Nanobody designs against an IS110-like transposase N-terminal domain

This site asks a binder to cover nonpolar strand residues while accommodating the charged and polar groups right beside them. Burying hydrophobic surface is generally favorable, but burying a charge without a partner is costly. The target is the transposase IS110-like N-terminal domain-containing protein from Campylobacterales, possibly just one domain of it, and the binder is a 112-residue nanobody (VHH). All structures and binding effects here are computed, not measured.

Target sequence: MNRRFTVLNCIGIDVSKASIDVHISKNNQDLVFDNNFKNFKSLFLKLKKIYKKEIEDIVFIFEPTGSYSEALRKYCSIQSIKCFIINPKQFSNYAK

Starting nanobody: EVQLVESGGGLVQAGGSLRLSCVASGIIIELYVMAWYRQPPGNERDWVATIFGGFKLYADSVKGRFTVSRDNAKNTLYLQMNSLEPEDTATYYCWDFQDDIWGQGTLVTVSS

Here is the predicted structure of the unmutated complex.
């Protein structure tokens, strides 16, 4: 077993042009928000109520969808929210 | 020590189906962010799907055709691949996102 990065602190986000589909692991809740800062703020306020003291431990997990995910990535940076952005390309050490 | 072992690859006709398995040891996959990637011949490793808790996310190229799932009792991750096309030909890898550990891969070849 390793460290404090647990699935319960993970917020899964499926980013589309106009909306984001959000999965909140702690309470197994699925929500939909508009893909804009106003709605990211609403999401974060909801997460604060759910996670309380643990809000500092949450991690947003989503894929880069080109320009569609840039606003979310920027919002995470501004709010100091940890983001693990799925890398659509991973280099392998296949020469072994 | 974390180990991931993929299996279930093989030769299949276009339009066919395969189910890949990834057996994990040294971790409890229910508590981890797990993913499938694939590496087409001569190309980079491309993301396919991610699963954690009740959340599943898919690359656009496989949505509606592939399903990621897990069996927590067997500590095994699955990738069900339907409506296979020659473009799906690749070595498929499971990935432990948190420890950055890869399996050895299983080859899927889709013939037309």
């Amino acid at each position: 077993m390793n460290r404090r990065f647990t699935v319960l602190n993970c917020i899964g986000i499926d980013v589309s042009k106009a909306s984001i589909d959000v999965h909140i692991s702690k309470n197994n809740q699925d929500l939909v928000f508009d893909n804009n800062f106003k709605n990211f703020k609403s999401l974060f306020l909801k997460l604060k109520k759910i996670y309380k003291k643990e809000i500092e431990d949450i991690v947003f997990i989503f894929e880069p969808t080109g320009s569609y995910s840039e606003a979310l990535r920027k919002y995470c940076s501004i709010q100091s929210i940890k983001c693990f952005i799925i890398n659509p390309k991973q280099f392998s050490n296949y020469a072994k | 020590e974390v180990q991931l072992v993929e299996s279930g690859g093989g030769l299949v006709q276009a339009g066919g189906s395969l189910r890949l398995s990834c057996v994990a040891s040294g971790i409890i996959i229910e508590l981890y962010v797990m993913a499938w990637y694939r590496q087409p011949p001569g190309n980079e490793r491309d993301w396919v799907a991610t699963i954690f808790g009740g959340f599943k996310l898919y690359a656009d190229s496989v949505k509606g055709r592939f399903t990621v799932s897990r069996d927590n009792a067997k500590n095994t991750l699955y990738l069900q691949m339907n409506s296979l096309e020659p473009e799906d030909t690749a070595t498929y890898y499971c990935w432990d996102f948190q420890d950055d550990i890869w399996g050895q891969g299983t080859l899927v070849t889709v013939s037309s």

Numbering runs sequentially along each chain and follows no antibody scheme. In the starting model, the nanobody's CDR2 lies across target strand residues C10, G12, I13, H23 and I61 and reaches the acidic D14 and E63. CDR3 meets target F5 and F84, while the framework runs along the target loop from I86 to S92. Every change is in the nanobody, and each design is built on and compared with the baseline, the best design up to that point.

Design 1. F52L puts a smaller, aliphatic side chain in CDR2, where the phenyl ring packs against target V7, C10, G12 and I61. Predicted affinity falls. Leucine still reaches C10 and G12 but loses V7 and I61, and a new backbone hydrogen bond between nanobody L31 and target V7 does not compensate. Leucine is probably too small to span this nonpolar patch.

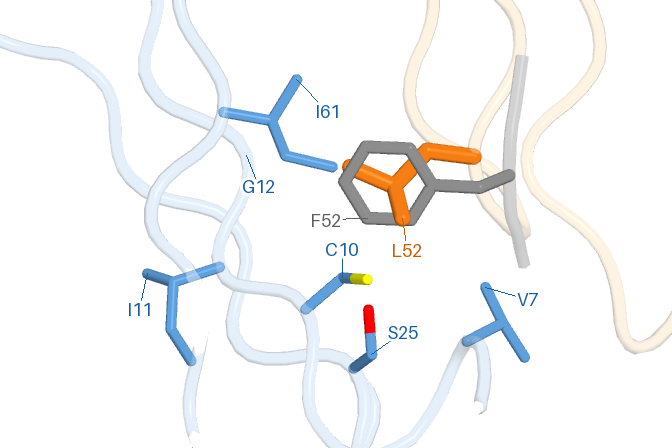
F52L near target V7, C10, G12 and I61, with the old side chain in gray, the new one in orange and target residues in blue. Only one of the repeated predictions is pictured each time, with dashes for its possible hydrogen bonds; the text follows the consensus of the predictions, so the two can differ.

Design 2. G54R and F55S alter neighboring CDR2 positions. G54 only grazes target H23 and N28, whereas F55 rests on G12, I13 and H23. The predicted effect is strongly negative, and the model finds no reliable way to place the nanobody. Serine gives up a broad ring surface, and arginine adds bulk and charge where there was no side chain. Either could be responsible.

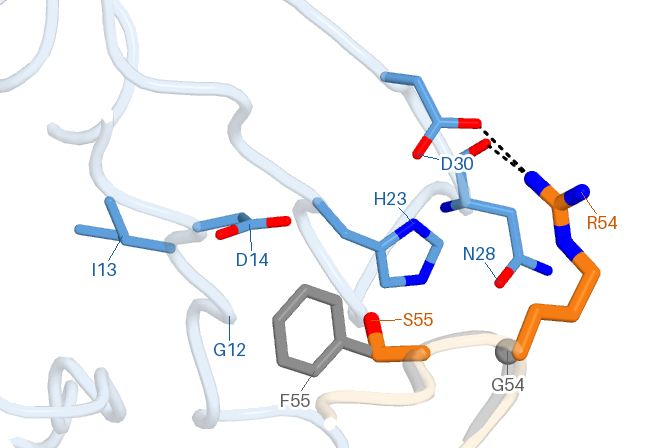
G54R and F55S with target G12, I13, H23 and N28.

Design 3. L57R in CDR2 is paired with F97I in CDR3. L57 lies against target D14 and E63, and F97 against F84. This design scores below the baseline. R57 forms a salt bridge with D14 but no longer packs against E63, while I97 keeps the F84 contact. Nanobody D60 also loses its unfavorable closeness to E63. The electrostatic gains may not repay the lost packing, although the two changes cannot be separated.

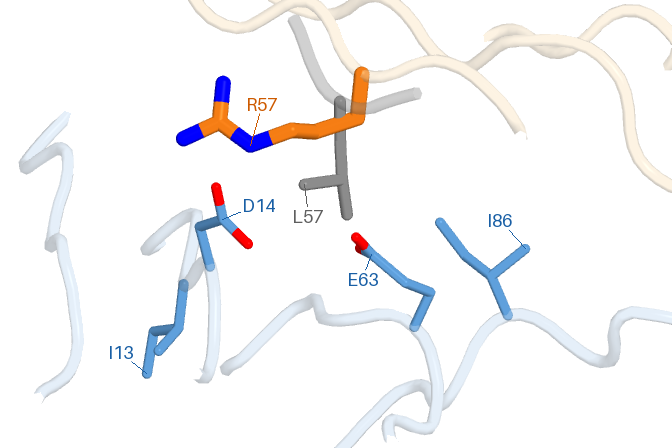
L57R beside target D14, E63 and I86.

Design 4. F55Q replaces the ring on target G12, I13 and H23 with an amide, and L57Y replaces the leucine on D14 and E63 with a phenol. Computed binding goes down sharply. No binding mode is dependable enough to read contacts from. Lost nonpolar surface at 55 and crowding at 57 are both plausible causes.

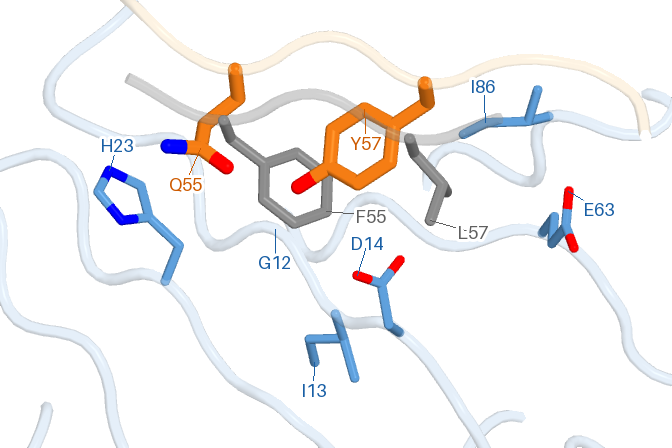
F55Q and L57Y among target G12, I13, D14, H23 and E63.

Design 5. F55I and L57F exchange aromatic and aliphatic character between the same positions, removing the ring from target G12, I13 and H23 and putting one at the position facing D14 and E63. Predicted affinity decreases steeply, and the modelled complex is again uncertain. Both side chains remain hydrophobic, which suggests that shape matters in this part of CDR2 as well as polarity.

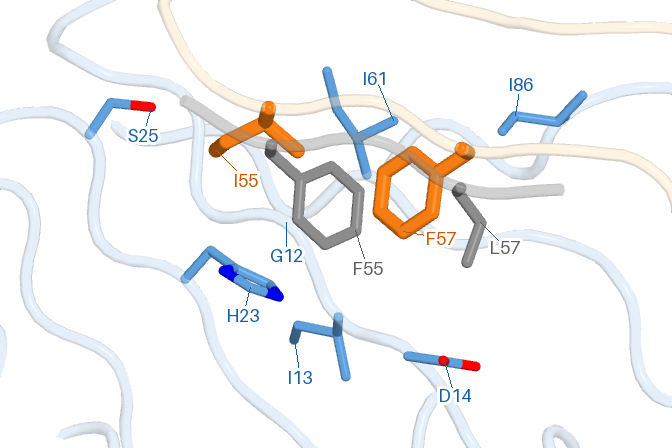
F55I and L57F with target G12, I13, D14 and H23.

Design 6. F55Q is made alone, at the position covering target G12, I13 and H23. The design scores far below the baseline, with no trustworthy placement. This change is therefore enough to account for design 4, leaving the effect of L57Y unknown. Glycine has no side chain, so target G12 probably offers a flat floor that suits a ring much better than a flexible amide.

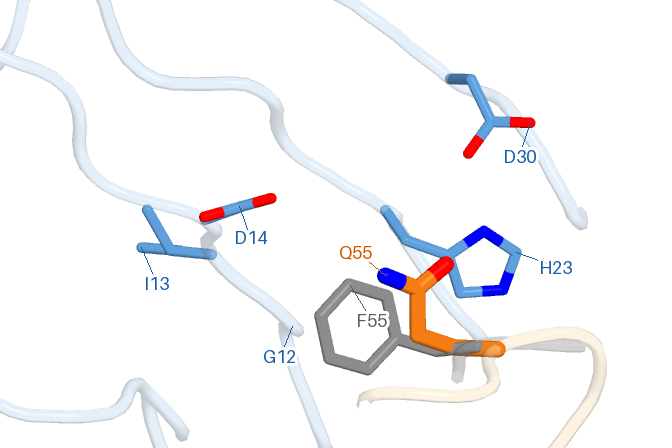
F55Q near target G12, I13 and H23.

Design 7. L57H brings an imidazole to the CDR2 position that packs against target D14 and E63. Computed binding goes down. H57 hydrogen-bonds to both acids, but the nanobody shifts. Framework Y37 moves its hydrogen bond from the backbone of target N87 to that of I86, and its packing from Q90 to P88. Nanobody R45 loses its backbone bond with Q90, while E44 gains a salt bridge with target K89. The new polar contacts seem to come at the price of a poorer overall fit.

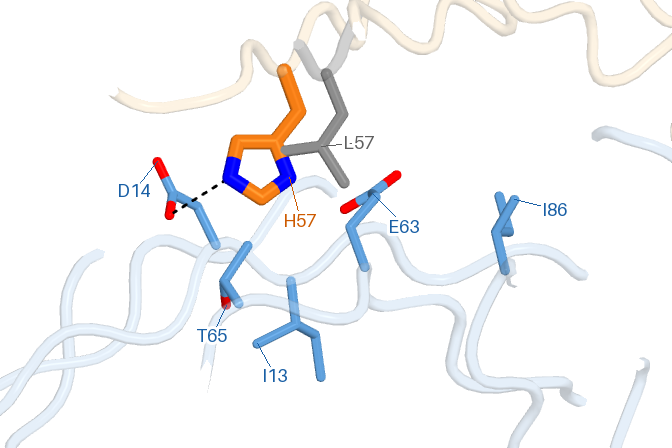
L57H next to target D14, E63 and T65.

Design 8. Y32I swaps an aromatic CDR1 residue, which only brushes target V7, for a branched aliphatic one. Predicted affinity is essentially unchanged, and the baseline stays. Isoleucine makes the same marginal contact, so this position probably contributes little with either side chain.

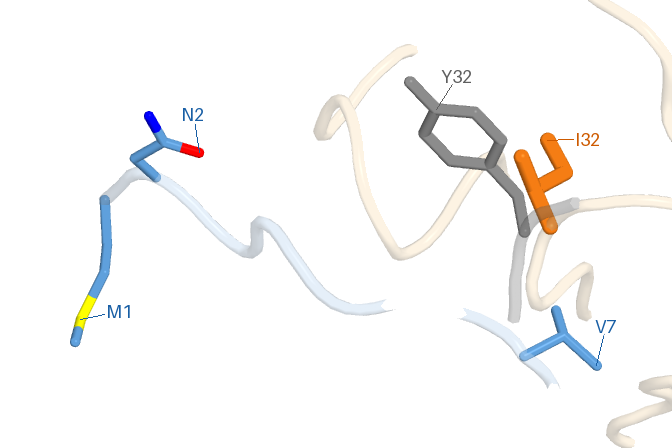
Y32I with target M1, N2 and V7.

Design 9. F97L removes the CDR3 ring that lies against target F84. The design scores about level with the baseline and is not kept. Leucine holds on to F84 and also reaches target F5. An aliphatic side chain can apparently stand in for the ring here, unlike at position 52.

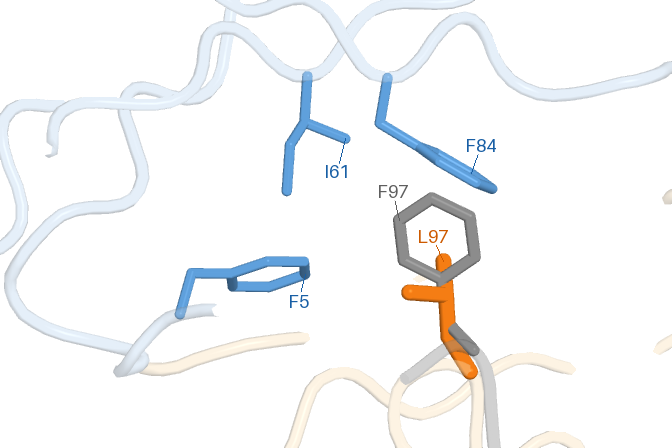
F97L near target F5, I61 and F84.

Design 10. L31D adds a negative charge to CDR1, and D99N removes one from CDR3. L31 makes only glancing contact with target V7, and D99 has no persistent partner on the target. Predicted affinity rises, and this design becomes the baseline. D31 remains just as peripheral and N99 has no lasting contact either, so the contacts do not explain the gain. Neither change can be credited separately.

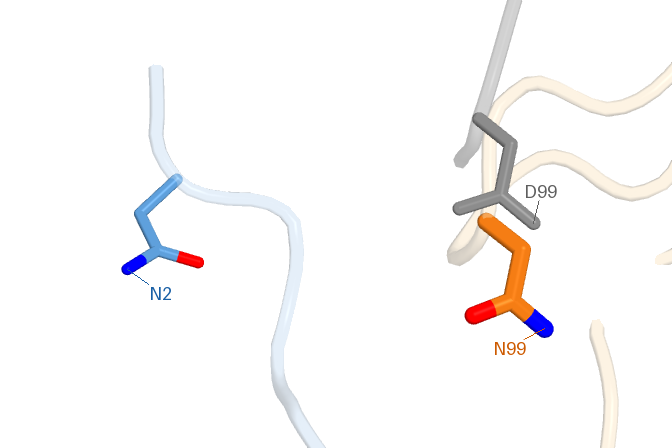
D99N with target N2.

Design 11. F97A cuts back to a methyl group the CDR3 side chain that now packs against target F5 and F84. The predicted effect is roughly neutral, so phenylalanine stays. A97 only skims F5, and elsewhere nanobody L57 trades its contact with target E63 for one with F62. The ring at 97 seems to add little on this baseline, or a small adjustment offsets its loss.

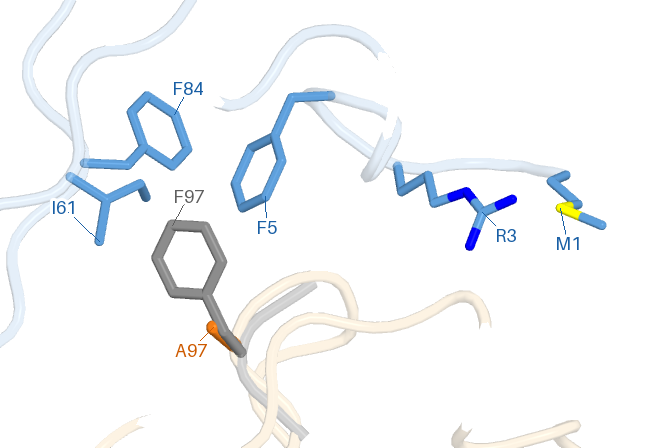
F97A with target R3, F5 and F84.

Design 12. F52W and L57F enlarge two CDR2 side chains, the first on target V7, C10, G12 and I61 and the second on D14 and E63. Predicted affinity falls a long way, and the model cannot settle on a binding mode. Overfilling the space between CDR2 and the target is a likely cause, but it cannot be assigned to one position.

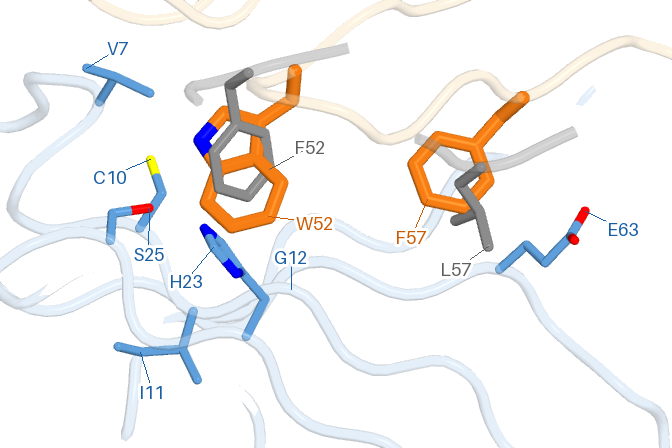
F52W and L57F with target V7, C10, G12 and E63.

Design 13. D31N neutralizes the CDR1 residue at the fringe of target V7, and F52Y adds a hydroxyl to the ring covering V7, C10, G12 and I61. The predicted effect is heavily negative, with no credible docked arrangement. F52Y is the likelier cause, since its hydroxyl could end up buried in a nonpolar patch, but D31N is not ruled out.

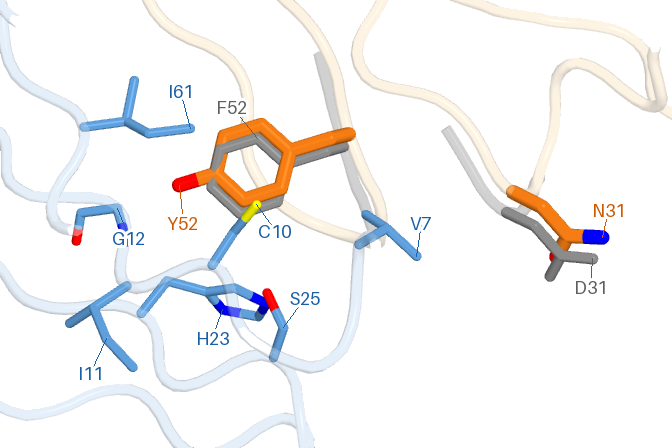
D31N and F52Y with target V7, C10, G12 and I61.

Design 14. F55L and L57I leave aliphatic side chains at both CDR2 positions, replacing the ring on target G12, I13 and H23 and the leucine on D14 and E63. Computed binding goes down drastically, and the nanobody's position is unresolved. The same happens in the earlier designs lacking F55, which suggests that leucine cannot reproduce the ring's flat face, although this pair alone does not establish that.

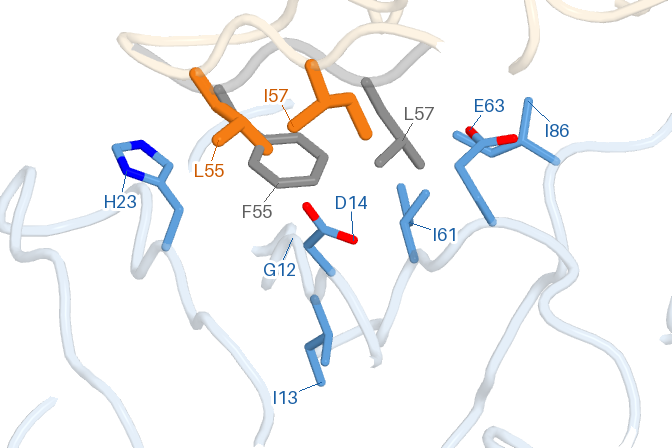
F55L and L57I among target G12, I13, D14, H23 and E63.

Design 15. L57I is made alone, moving the branch point of the side chain that rests on target D14 and E63. Predicted affinity increases, and the change is carried into the new baseline. I57 packs against the same acids, nanobody D60 no longer sits close to the like-charged E63, and Q98 in CDR3 gains a backbone hydrogen bond with target R3. The β-branched side chain may seat the nanobody more favorably. This result also points to F55L as the cause of the loss in design 14.

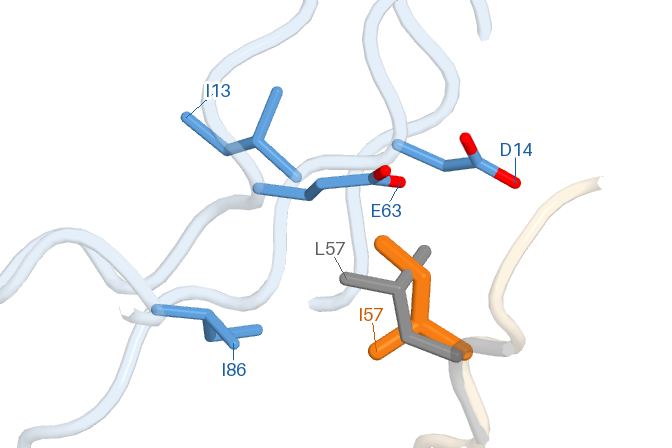
L57I beside target D14, E63 and I86.

Design 16. I28T in CDR1 accompanies F97H in CDR3. I28 has no stable target contact, while F97 now packs against target R3, F5 and F84 and makes a backbone hydrogen bond to R3. The design scores below the baseline. T28 has no lasting contact either, H97 retains only F84, and nanobody Q98 loses its backbone bond with R3. The lost contacts cluster in CDR3, making F97H the main suspect.

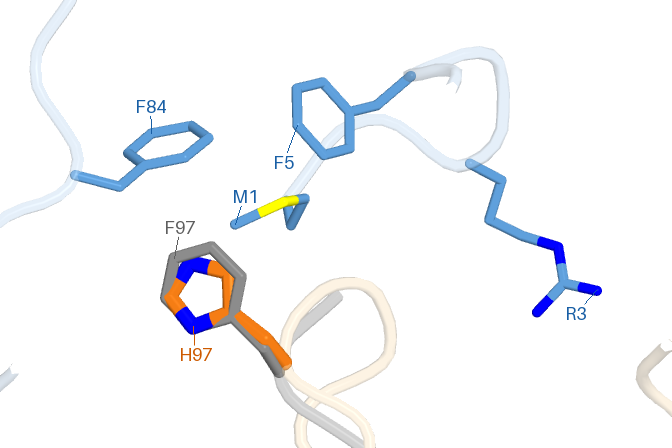
F97H with target M1, R3, F5 and F84.

Design 17. F97H is made by itself, at the position touching target R3, F5 and F84. Predicted affinity decreases, so I28T is not needed to explain design 16. Histidine packs against F5 and F84, but the backbone bonds from nanobody positions 97 and 98 to R3 are gone. The polar ring probably holds the target's N-terminal segment less well.

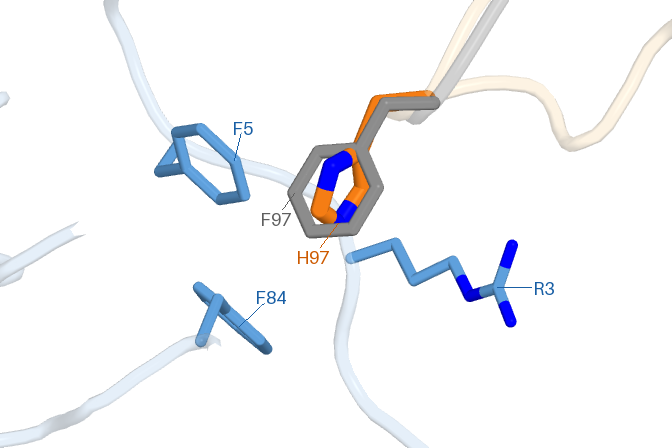
F97H near target R3, F5 and F84.

Design 18. F97H is combined with D100N, also in CDR3. F97 contacts target R3, F5 and F84, and D100 hydrogen-bonds to the backbone of M1. The predicted effect is negative. H97 keeps F5 and F84, but the backbone bonds to R3 disappear and N100 has no consistent partner. Framework Y37 gains a hydrogen bond to target Q90. Since F97H already lowers computed binding, the separate effect of D100N is unclear.

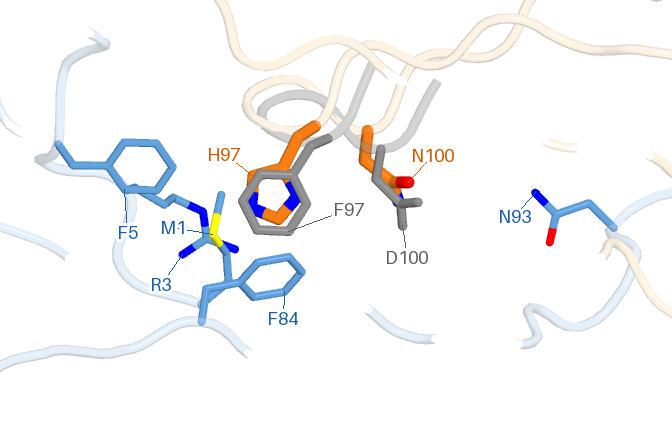
F97H and D100N with target M1, R3, F5 and F84.

Design 19. F97Y adds a hydroxyl to the CDR3 ring that packs against target R3, F5 and F84. Computed binding goes down. Tyrosine keeps that packing and the backbone bond to R3, and even adds a further hydrogen bond to R3, so the contacts do not account for the loss. The cost of stripping water from a polar ring is one possibility, and it would fit histidine too.

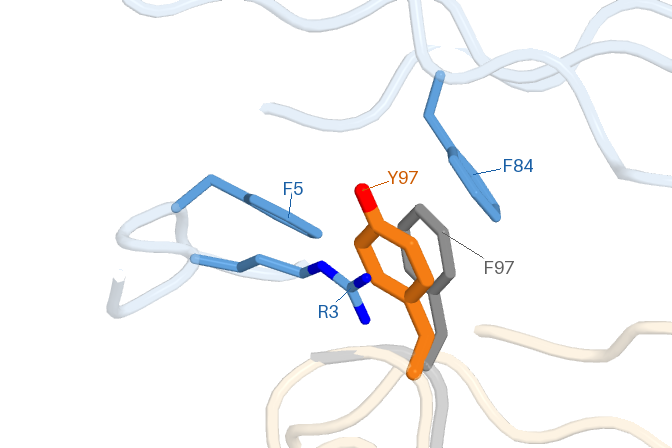
F97Y next to target R3, F5 and F84.

The best design overall is design 15, which carries L31D, L57I and D99N. Its predicted affinity is above that of the starting nanobody, and its modelled interface is of moderate confidence.

Final nanobody: EVQLVESGGGLVQAGGSLRLSCVASGIIIEDYVMAWYRQPPGNERDWVATIFGGFKIYADSVKGRFTVSRDNAKNTLYLQMNSLEPEDTATYYCWDFQNDIWGQGTLVTVSS

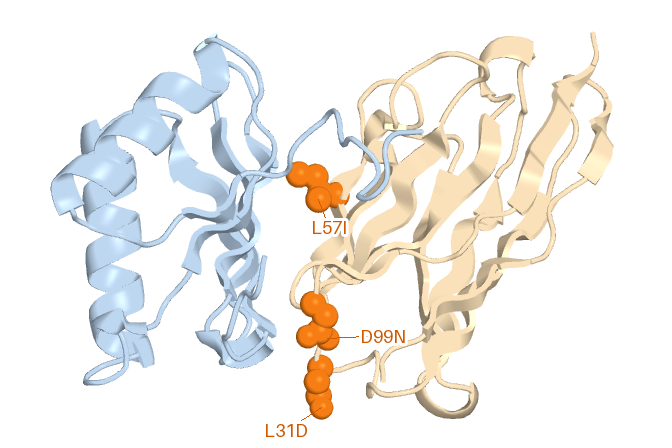
The whole final complex, with the target in pale blue, the nanobody in pale orange and the side chains that differ from the start as orange spheres.

Against this target, the predictions favor phenylalanine at both CDR2 positions 52 and 55, with F52 on target C10, G12 and I61 and F55 on G12, I13 and H23. Every design that replaces either ring scores lower, although only F52L and F55Q are tested alone. At 57 they favor a compact hydrophobic side chain, isoleucine over leucine, despite the neighboring target acids D14 and E63. Designs that offer those acids a salt bridge or hydrogen bonds from this position score lower.

In CDR3, the predictions favor a nonpolar residue at 97, facing target F5 and F84. Leucine and alanine are tolerated on earlier baselines, while histidine and tyrosine reduce predicted affinity on the final one. Nanobody Q98 hydrogen-bonds to the backbone of target R3 and F5, and D100 to that of M1. D31 and N99 are favored as a pair, for reasons the contacts leave open. Framework Y37, E44, R45, D46, W47 and W102 hold the target's I86 to S92 loop, including a salt bridge from D46 to target K89, but they are never varied, so their preferences are untested.

On these predictions, a binder should keep both CDR2 phenyl rings, avoid polar rings at 57 and 97, and not give up a well-seated nonpolar side chain just to gain a polar contact.